# Interface mutations in a minibinder against CzrA

The target is the HTH-type transcriptional repressor CzrA from Bacillota.

Target sequence: MEKTKDKEVCIGHFAKKDLLNDISESLKSENGLDLLSKIFKAMGDGSRLKIIYILSKSPLCVCDIAQLLNMDQSLVSHHLRTLRNLNLVKFKRHGKQIVYSLDDKHVLDLLVEGLEHTAHL

Starting binder sequence: PEFSDEELDLLWLYYYEIQLVEQAEARIRQGGAPPSPEYLAALEEMREELEEWRRTPRFREFLAEINQ

Predicted complex (target, then binder):
């Protein structure tokens, strides 16, 4: 039997056609991937990821975050606005003070799973 | 004028953010070491985003109230 030289990369499908069609329909119906991509891009910034990390330990104001990260408060506020617009952090007002926290448990779970993955590398 | 808790949350947040941007821009105008291009871009982006909010009638009412 003669081997096909130009088919080294792909010699046929691994998956059956019905499965590929099901996957294609699932992809077409998934509306969350664009937003998830934006979330990963926002979390991929080193400063923003550090902000998410310290907020996973305690709610903090801009002054607290700026001190912990040795960053200018206006830059911290800029990052927090980016994160808030993507629902990765939230704020609560205490009188005139603004205190930030992670938006929900899903954000914490993303951070924790990512760190667990890096610990196995 | 009376402000709801939800309104006060956003009004105080934007007020604080505006103050931080203005203070940073003032420090830059006073001189010293020039800030990085990345820092300047972040300030400009933030100022542009806040400018629409700064001009809303409700935020202007808030400013008048707290400055009295």
């Amino acid at each position: 039997m003669e081997k096909t030289k130009d088919k080294e990369v792909c010699i046929g499908h691994f998956a059956k056609k019905d499965l590929l069609n099901d996957i294609s329909e699932s992809l077409k119906s998934e509306n969350g991937l664009d937003l998830l991509s934006k979330i990963f891009k926002a979390m991929g910034d080193g400063s923003r990821l550090k902000i998410i990390y310290i907020l996973s330990k305690s709610p903090l104001c801009v002054c607290d975050i700026a001190q912990l990260l040795n960053m200018d408060q206006s830059l911290v506020s800029h990052h927090l606005r980016t994160l808030r617009n993507l629902n990765l952090v939230k704020f609560k007002r205490h009188g005139k003070q603004i205190v930030y926290s992670l938006d929900d448990k899903h954000v914490l779970d993303l951070l924790v799973e990512g760190l667990e993955h890096t610990a196995h590398l | 004028p009376e402000f709801s808790d939800e309104e006060l949350d956003l009004l105080w947040l934007y007020y604080y953010e505006i103050q931080l941007v203005e203070q940073a821009e003032a420090r830059i105008r006073q001189g010293g070491a020039p800030p990085s291009p990345e820092y300047l871009a972040a300030l400009e982006e933030m100022r542009e985003e806040l400018e629409e909010w700064r001009r809303t009638p409700r935020f202007r009412e808030f400013l008048a109230e707290i400055n009295q």

All structures and binding outcomes described here are predictions, with no experimental measurement behind them.

## Binder helix 1 and the target's basic residues

In the first trial, the sequence containing W12Y is predicted to bind the target about as tightly as the starting design. W12, in helix 1 of the binder, lies against target R93 and K96, and tyrosine does the same. Either aromatic ring can apparently cover the aliphatic stems of these basic side chains. The starting design remains the parent sequence, the best so far and the one on which the next trial builds.

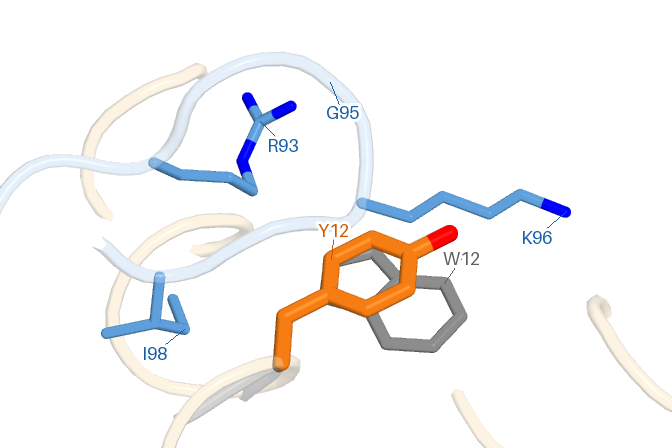
W12Y is shown beside target R93, G95, K96 and I98, with the old side chain in gray, the new one in orange and target residues in blue. These views use one predicted model apiece and draw its polar contacts as dashes; the text counts only contacts that most of the models share.

After E17G, also in helix 1, the binder is expected to bind far more loosely. Binder E17 forms salt bridges with target R81 and R84, whereas the glycine variant cannot be placed on the target with confidence, so its contacts are unknown. Glycine removes the negative charge and tends to destabilize a helix, and either effect could contribute. The mutation is discarded.

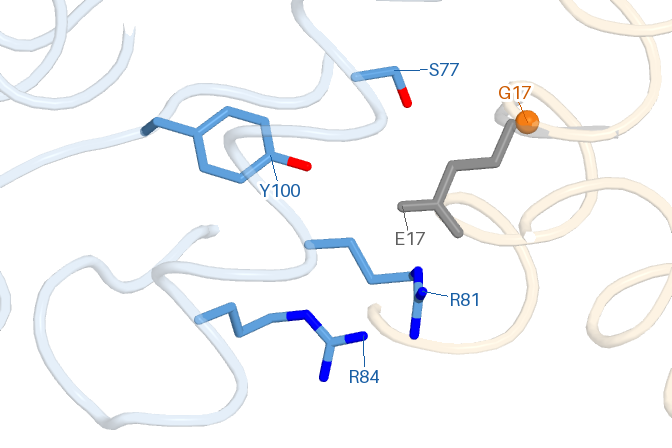
E17G is shown with target S77, R81, R84 and Y100.

For the Y16E variant, predicted affinity for the target rises relative to the parent sequence. Y16 of binder helix 1 has no lasting contact with the target, while glutamate rests against I98 on a target strand. No salt bridge appears, so the benefit may come from a slimmer, more flexible side chain fitting where the ring does not. Y16E enters the parent sequence.

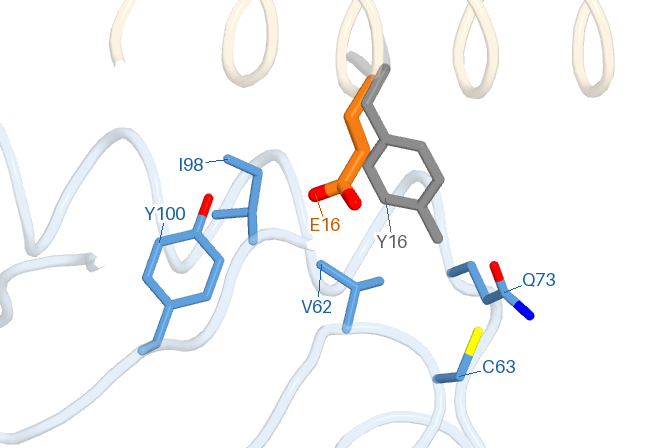
Y16E is shown among target V62, C63, Q73, I98 and Y100.

In the next trial, D5E keeps predicted binding roughly steady. Near the start of binder helix 1, aspartate and glutamate each form a salt bridge with target R93. The flexible arginine presumably accommodates the extra methylene group, and the parent sequence retains D5.

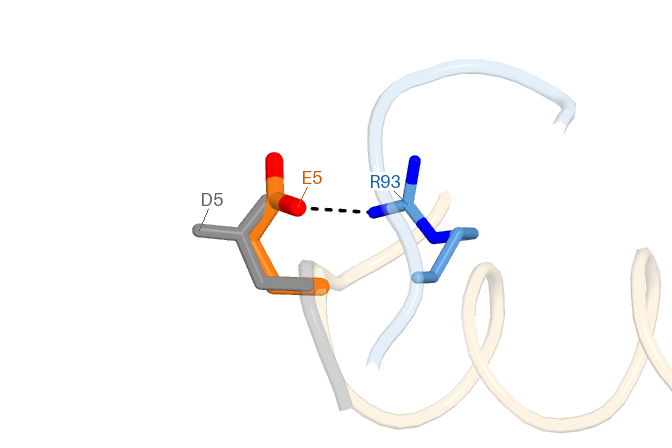
D5E is shown next to target R93.

## Binder helix 2 and the outlying salt bridges

The sequence containing A24M and R27Y, both late in helix 1, is predicted to bind more loosely. Binder M24 settles against target S74, which alanine only grazes, but binder Y27 gives up the salt bridge between R27 and target D72 and finds no stable partner. Binder Y39 also loses its hydrogen bond and packing with D72, and binder E45 its hydrogen bond to target H78. New packing of binder Y39 against S74 and binder M46 against target R81 evidently does not compensate. The lost polar contacts are a plausible cause, although neither mutation can be blamed alone, and both are dropped.

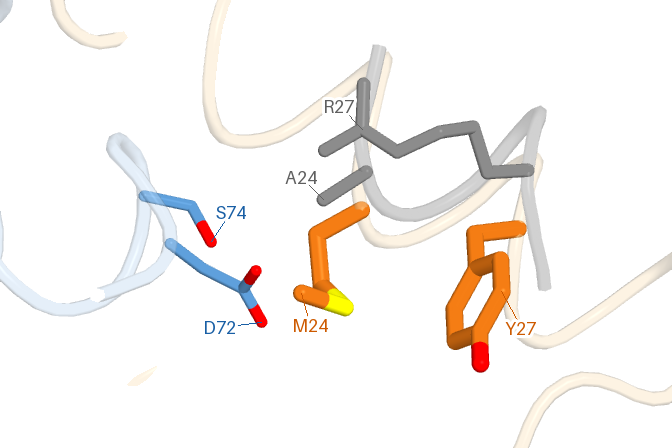
A24M and R27Y are shown with target D72 and S74.

After Y39L and E45D, both in helix 2, the binder is predicted to bind more tightly. Binder Y39 hydrogen bonds to target D72 and S74 and leans on D72 and L75; leucine keeps only the packing against D72. Binder D45 preserves the hydrogen bond that glutamate makes to target H78 and also lies against that histidine. Nearby, binder E38 gains contact with target L75 and a hydrogen bond to target H79, while binder M46 leaves target S77. The smaller side chains may let helix 2 sit more snugly, but their contributions cannot be separated. Both mutations join the parent sequence.

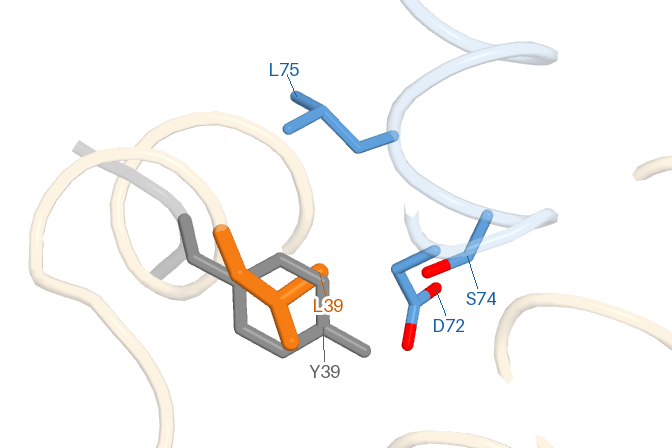
Y39L is shown with target D72, S74 and L75.

For the variant carrying E16K in helix 1 and M46G in helix 2, computed affinity stays about level. Binder K16 only brushes target K96 and I98, in place of the firmer contact of E16 with I98. Binder G46 retains just a trace of contact with target R81, where methionine covers H78 and R81. Binder Y14 gains a hydrogen bond to target R84, and binder L50 meets R81. Binder E38 loses its contacts with target L75 and H79 but also escapes the like charge of the target's own D45. These gains and losses may cancel, and neither mutation is kept.

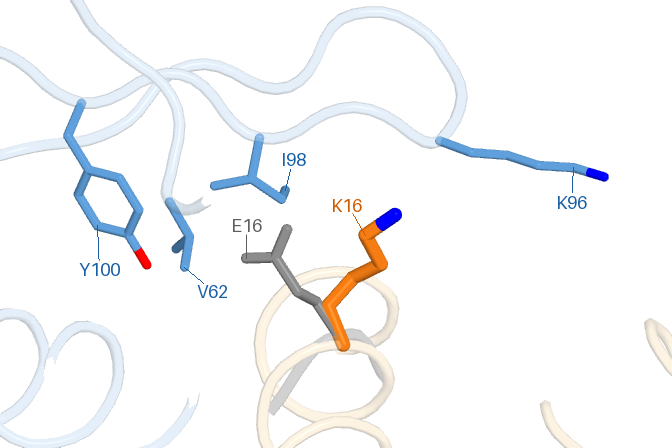
E16K is shown with target V62, K96, I98 and Y100.

Tried again on the current parent sequence, D5E leaves modelled binding essentially steady. Either acid at this helix 1 position pairs with target R93, which again suggests that the bridge is insensitive to side-chain length. D5 stays.

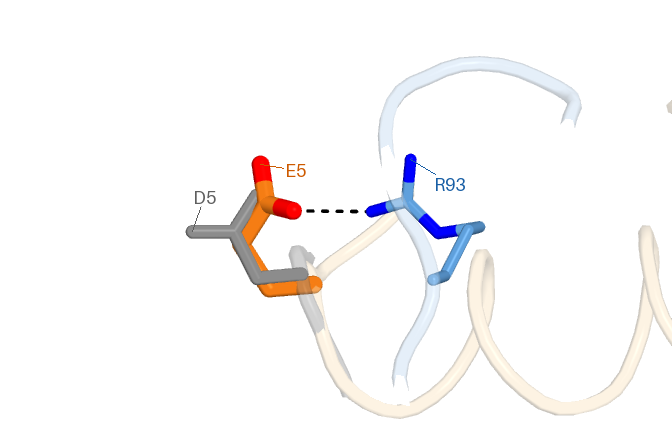
D5E is shown beside target R93.

The sequence containing E49A is predicted to bind the target more tightly. E49 of binder helix 2 forms a salt bridge with target R81, which alanine hardly reaches. Binder M46 regains its contact with target S77, and binder E38 loses its hydrogen bond to target H79. These changes do not readily explain the gain. Since binder E17 also pairs with R81, another acid may be redundant and costly to desolvate, and alanine favors a helix. E49A is carried forward.

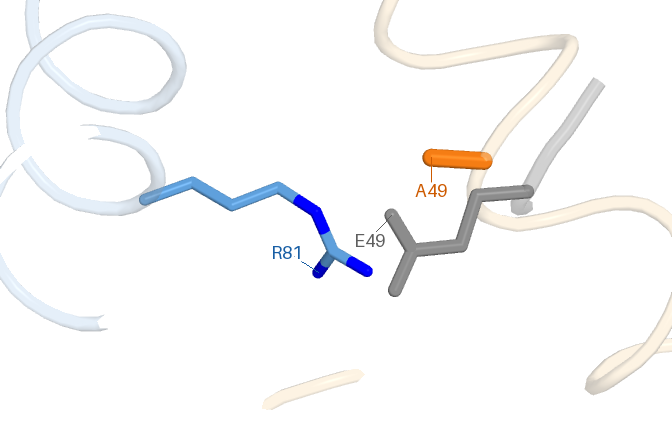
E49A is shown next to target R81.

## The binder's N-terminal region and the target's strands

After L13S, the binder is expected to bind much more loosely. L13 of binder helix 1 nestles against target R84, F91 and I98, and serine reaches only F91 and I98. Binder D9 also shifts its packing from F91 to target R93. A small polar side chain probably covers these hydrophobic strand residues poorly, and the parent sequence keeps its leucine.

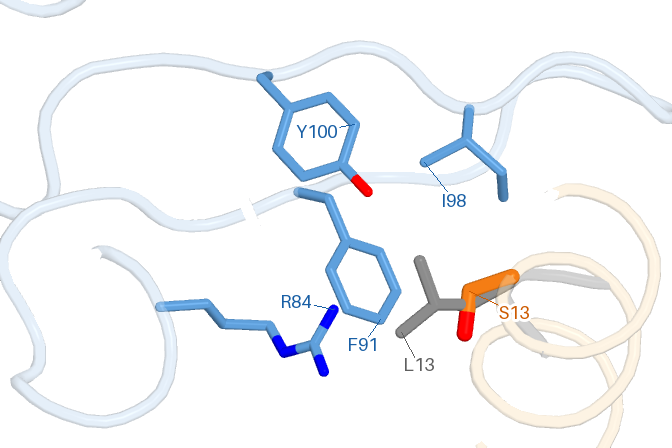
L13S is shown among target R84, F91, I98 and Y100.

For the variant combining D5E and L10Y in helix 1, expected affinity is about level with that of the parent sequence. Binder E5 maintains the salt bridge to target R93, and binder Y10 lies against target F91 as leucine does. The larger ring finds no new partner, which may be why it adds nothing. Neither mutation is adopted.

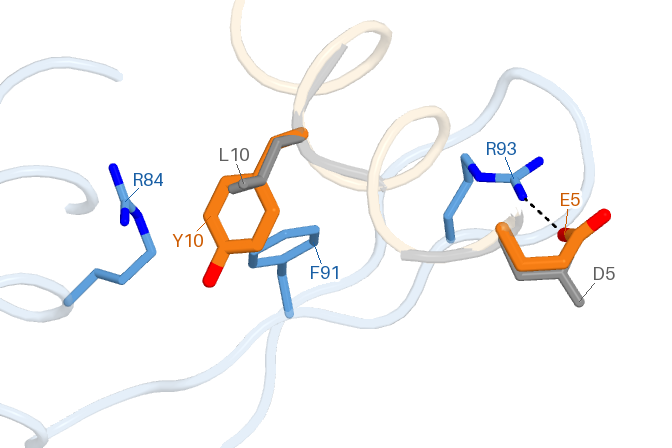
L10Y and D5E are shown with target R84, F91 and R93.

In the following trial, L13F sharply lowers predicted binding. Phenylalanine touches the same target residues as leucine, namely R84, F91 and I98, so the identity of its partners does not explain the loss. As with serine, the packing of binder D9 moves from target F91 to R93. The bulky, rigid ring may alter how helix 1 sits, implying that shape matters here as well as hydrophobicity. The mutation is rejected.

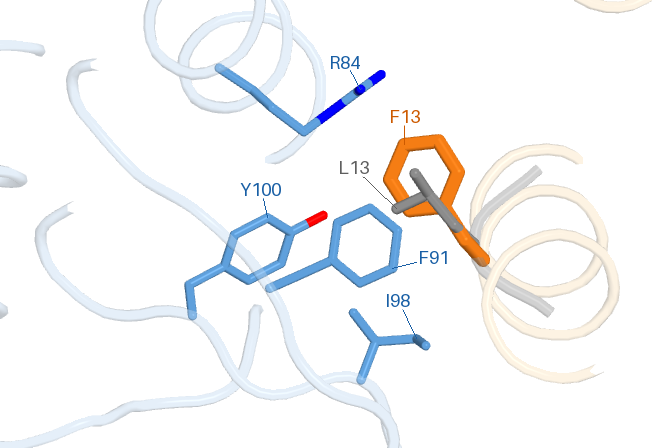
L13F is shown with target R84, F91, I98 and Y100.

The sequence containing E2N and P37E is predicted to bind with practically unchanged tightness. Binder position 2 lies in the N-terminal loop and position 37 in helix 2, and neither engages the target consistently before or after mutation. That probably accounts for the neutral result, and the parent sequence stands.

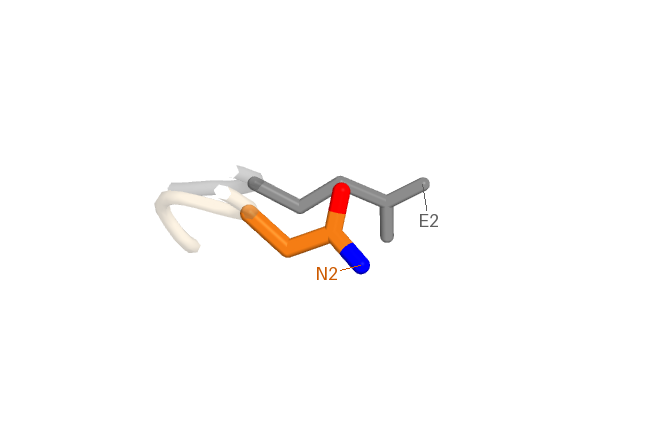
E2N is shown with no target residue near enough to be drawn.

After L13D, the binder is predicted to bind far more loosely. Binder D13 forms salt bridges with target R81 and R84, hydrogen bonds to target Y100 and still touches F91, but loses the leucine's contact with I98. Binder Y14 gains a hydrogen bond and packing with R81, while binder M46 parts from target S77. The new polar contacts probably cannot repay the cost of placing a carboxylate against a hydrophobic surface. Serine, phenylalanine and aspartate together suggest a need for a nonpolar side chain of leucine's size and shape, and L13 is retained.

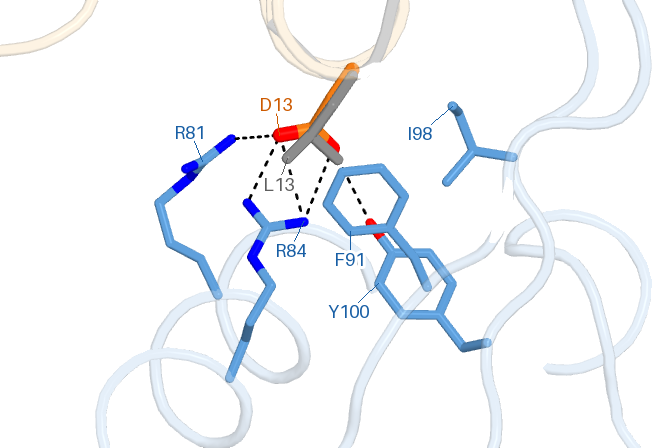
L13D is shown among target R81, R84, F91, I98 and Y100.

For the variant with W12Y and E16L in helix 1, modelled affinity stays roughly level. Binder Y12 keeps the tryptophan's contacts with target R93 and K96, and binder L16 replaces glutamate against target I98. Binder D9 adds packing against R93 and binder E17 regains a salt bridge with target R84, without evident benefit. Since W12Y alone is neutral in the starting design, position 16 appears not to require a negative charge. The parent sequence is unchanged.

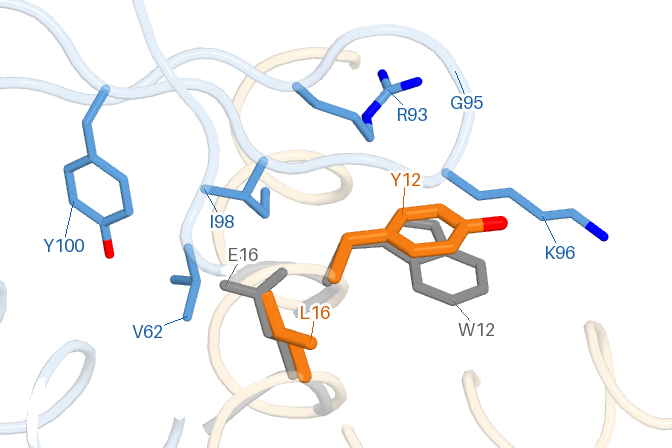
W12Y and E16L are shown with target V62, R93, G95, K96, I98 and Y100.

## Contacts along binder helices 1 and 2

Here the pair L20P and L50M greatly lowers predicted binding. In binder helix 1, P20 still meets target Q73 and S74 as leucine does; in helix 2, M50 loses the faint contact of L50 with target R81. Binder E16 gains packing with target V62 and a hydrogen bond to target Y100, and binder E17 bridges to target R84, but binder D45 loses its hydrogen bond to target H78. The contacts alone hardly explain so large a loss. Proline lacks a backbone amide hydrogen and may distort helix 1, although its effect is not isolated. Both mutations are discarded.

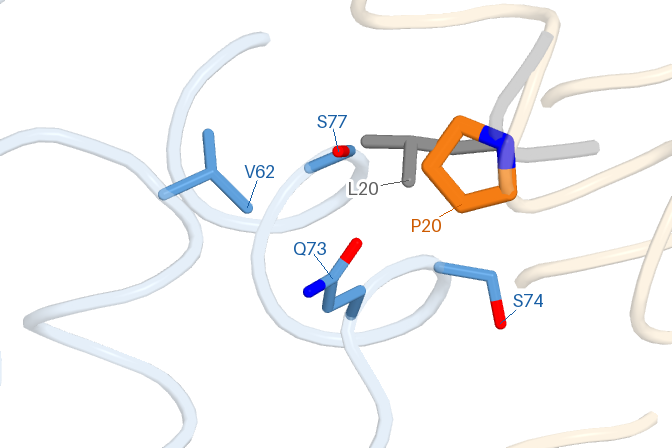
L20P is shown with target V62, Q73, S74 and S77.

The sequence containing L10Y alone is predicted to bind about as tightly as the parent sequence. Both side chains rest on target F91 from binder helix 1. Position 10 thus accepts an aromatic ring where position 13 does not, perhaps because it has more room at the edge of the patch. L10 remains.

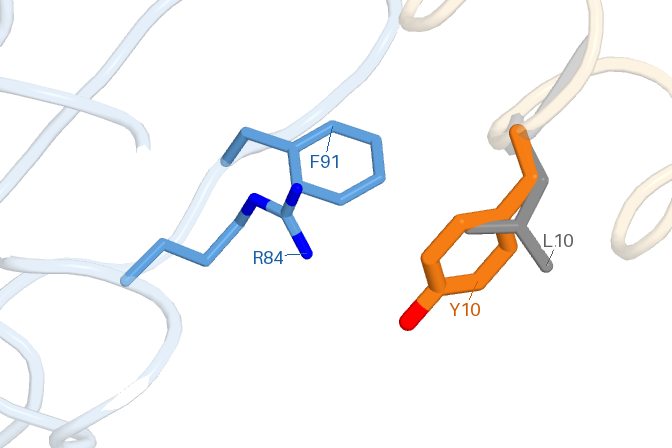
L10Y is shown beside target R84 and F91.

After L8M in helix 1 and D45P in helix 2, the binder is predicted to bind more loosely. Binder M8 only skims target R93, against which leucine packs, and the salt bridge from binder D5 to R93 disappears. Binder P45 loses the aspartate's hydrogen bond to target H78 and may strain its helix, while binder L39 gains contact with target L75. Because both regions are disturbed, the loss cannot be assigned to either mutation, and neither is kept.

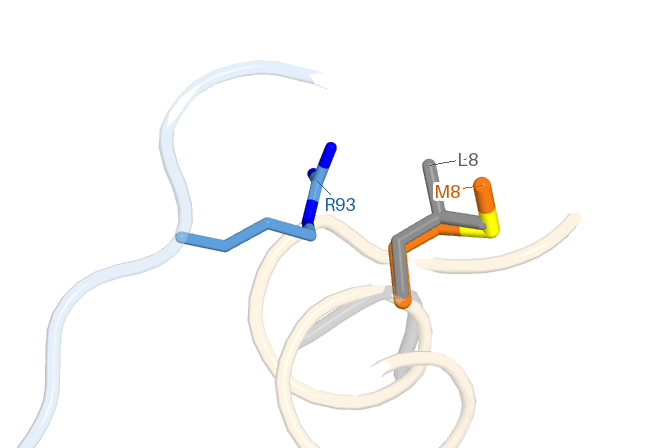
L8M is shown next to target R93.

## The interface as a whole

The best design carries Y16E, Y39L, E45D and E49A. It is predicted to bind far better than the starting design, and its interface is modelled with confidence.

Final binder sequence: PEFSDEELDLLWLYYEEIQLVEQAEARIRQGGAPPSPELLAALEDMREALEEWRRTPRFREFLAEINQ

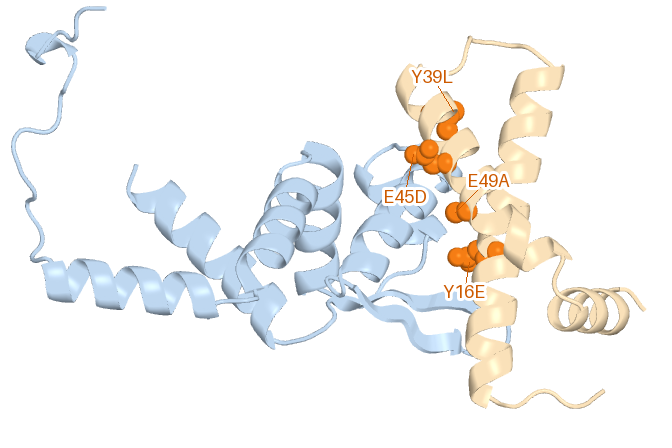
The final complex is shown with the target in pale blue, the binder in pale orange and the side chains that differ from the start as orange spheres.

On binder helix 1, the predictions most clearly favor leucine at position 13, fitted against target R84, F91 and I98, and glutamate at position 17, paired with target R81. Around target R93, the favored design has acids at binder positions 5 and 9, leucine at 8 and an aromatic ring at 12. There is some latitude: aspartate or glutamate serves at 5, tryptophan or tyrosine at 12, and leucine or tyrosine at 10, against target F91. At binder position 16, beside target I98, glutamate is preferred to tyrosine, though its charge seems dispensable. Binder L20 against target Q73 and S74, and binder R27 paired with target D72, appear worth keeping, although the evidence for these, as for L8, comes from paired mutations.

On binder helix 2, the predictions favor fairly compact side chains: leucine at 39 against target D72 in combination with aspartate at 45 hydrogen bonded to target H78, and alanine at 49 in place of another acid near target R81. They disfavor a small polar, acidic or aromatic residue at binder position 13, glycine at 17 and, less certainly, proline within either helix. Extra salt bridges do not by themselves improve predicted binding to this target, particularly when they displace well-fitted hydrophobic packing.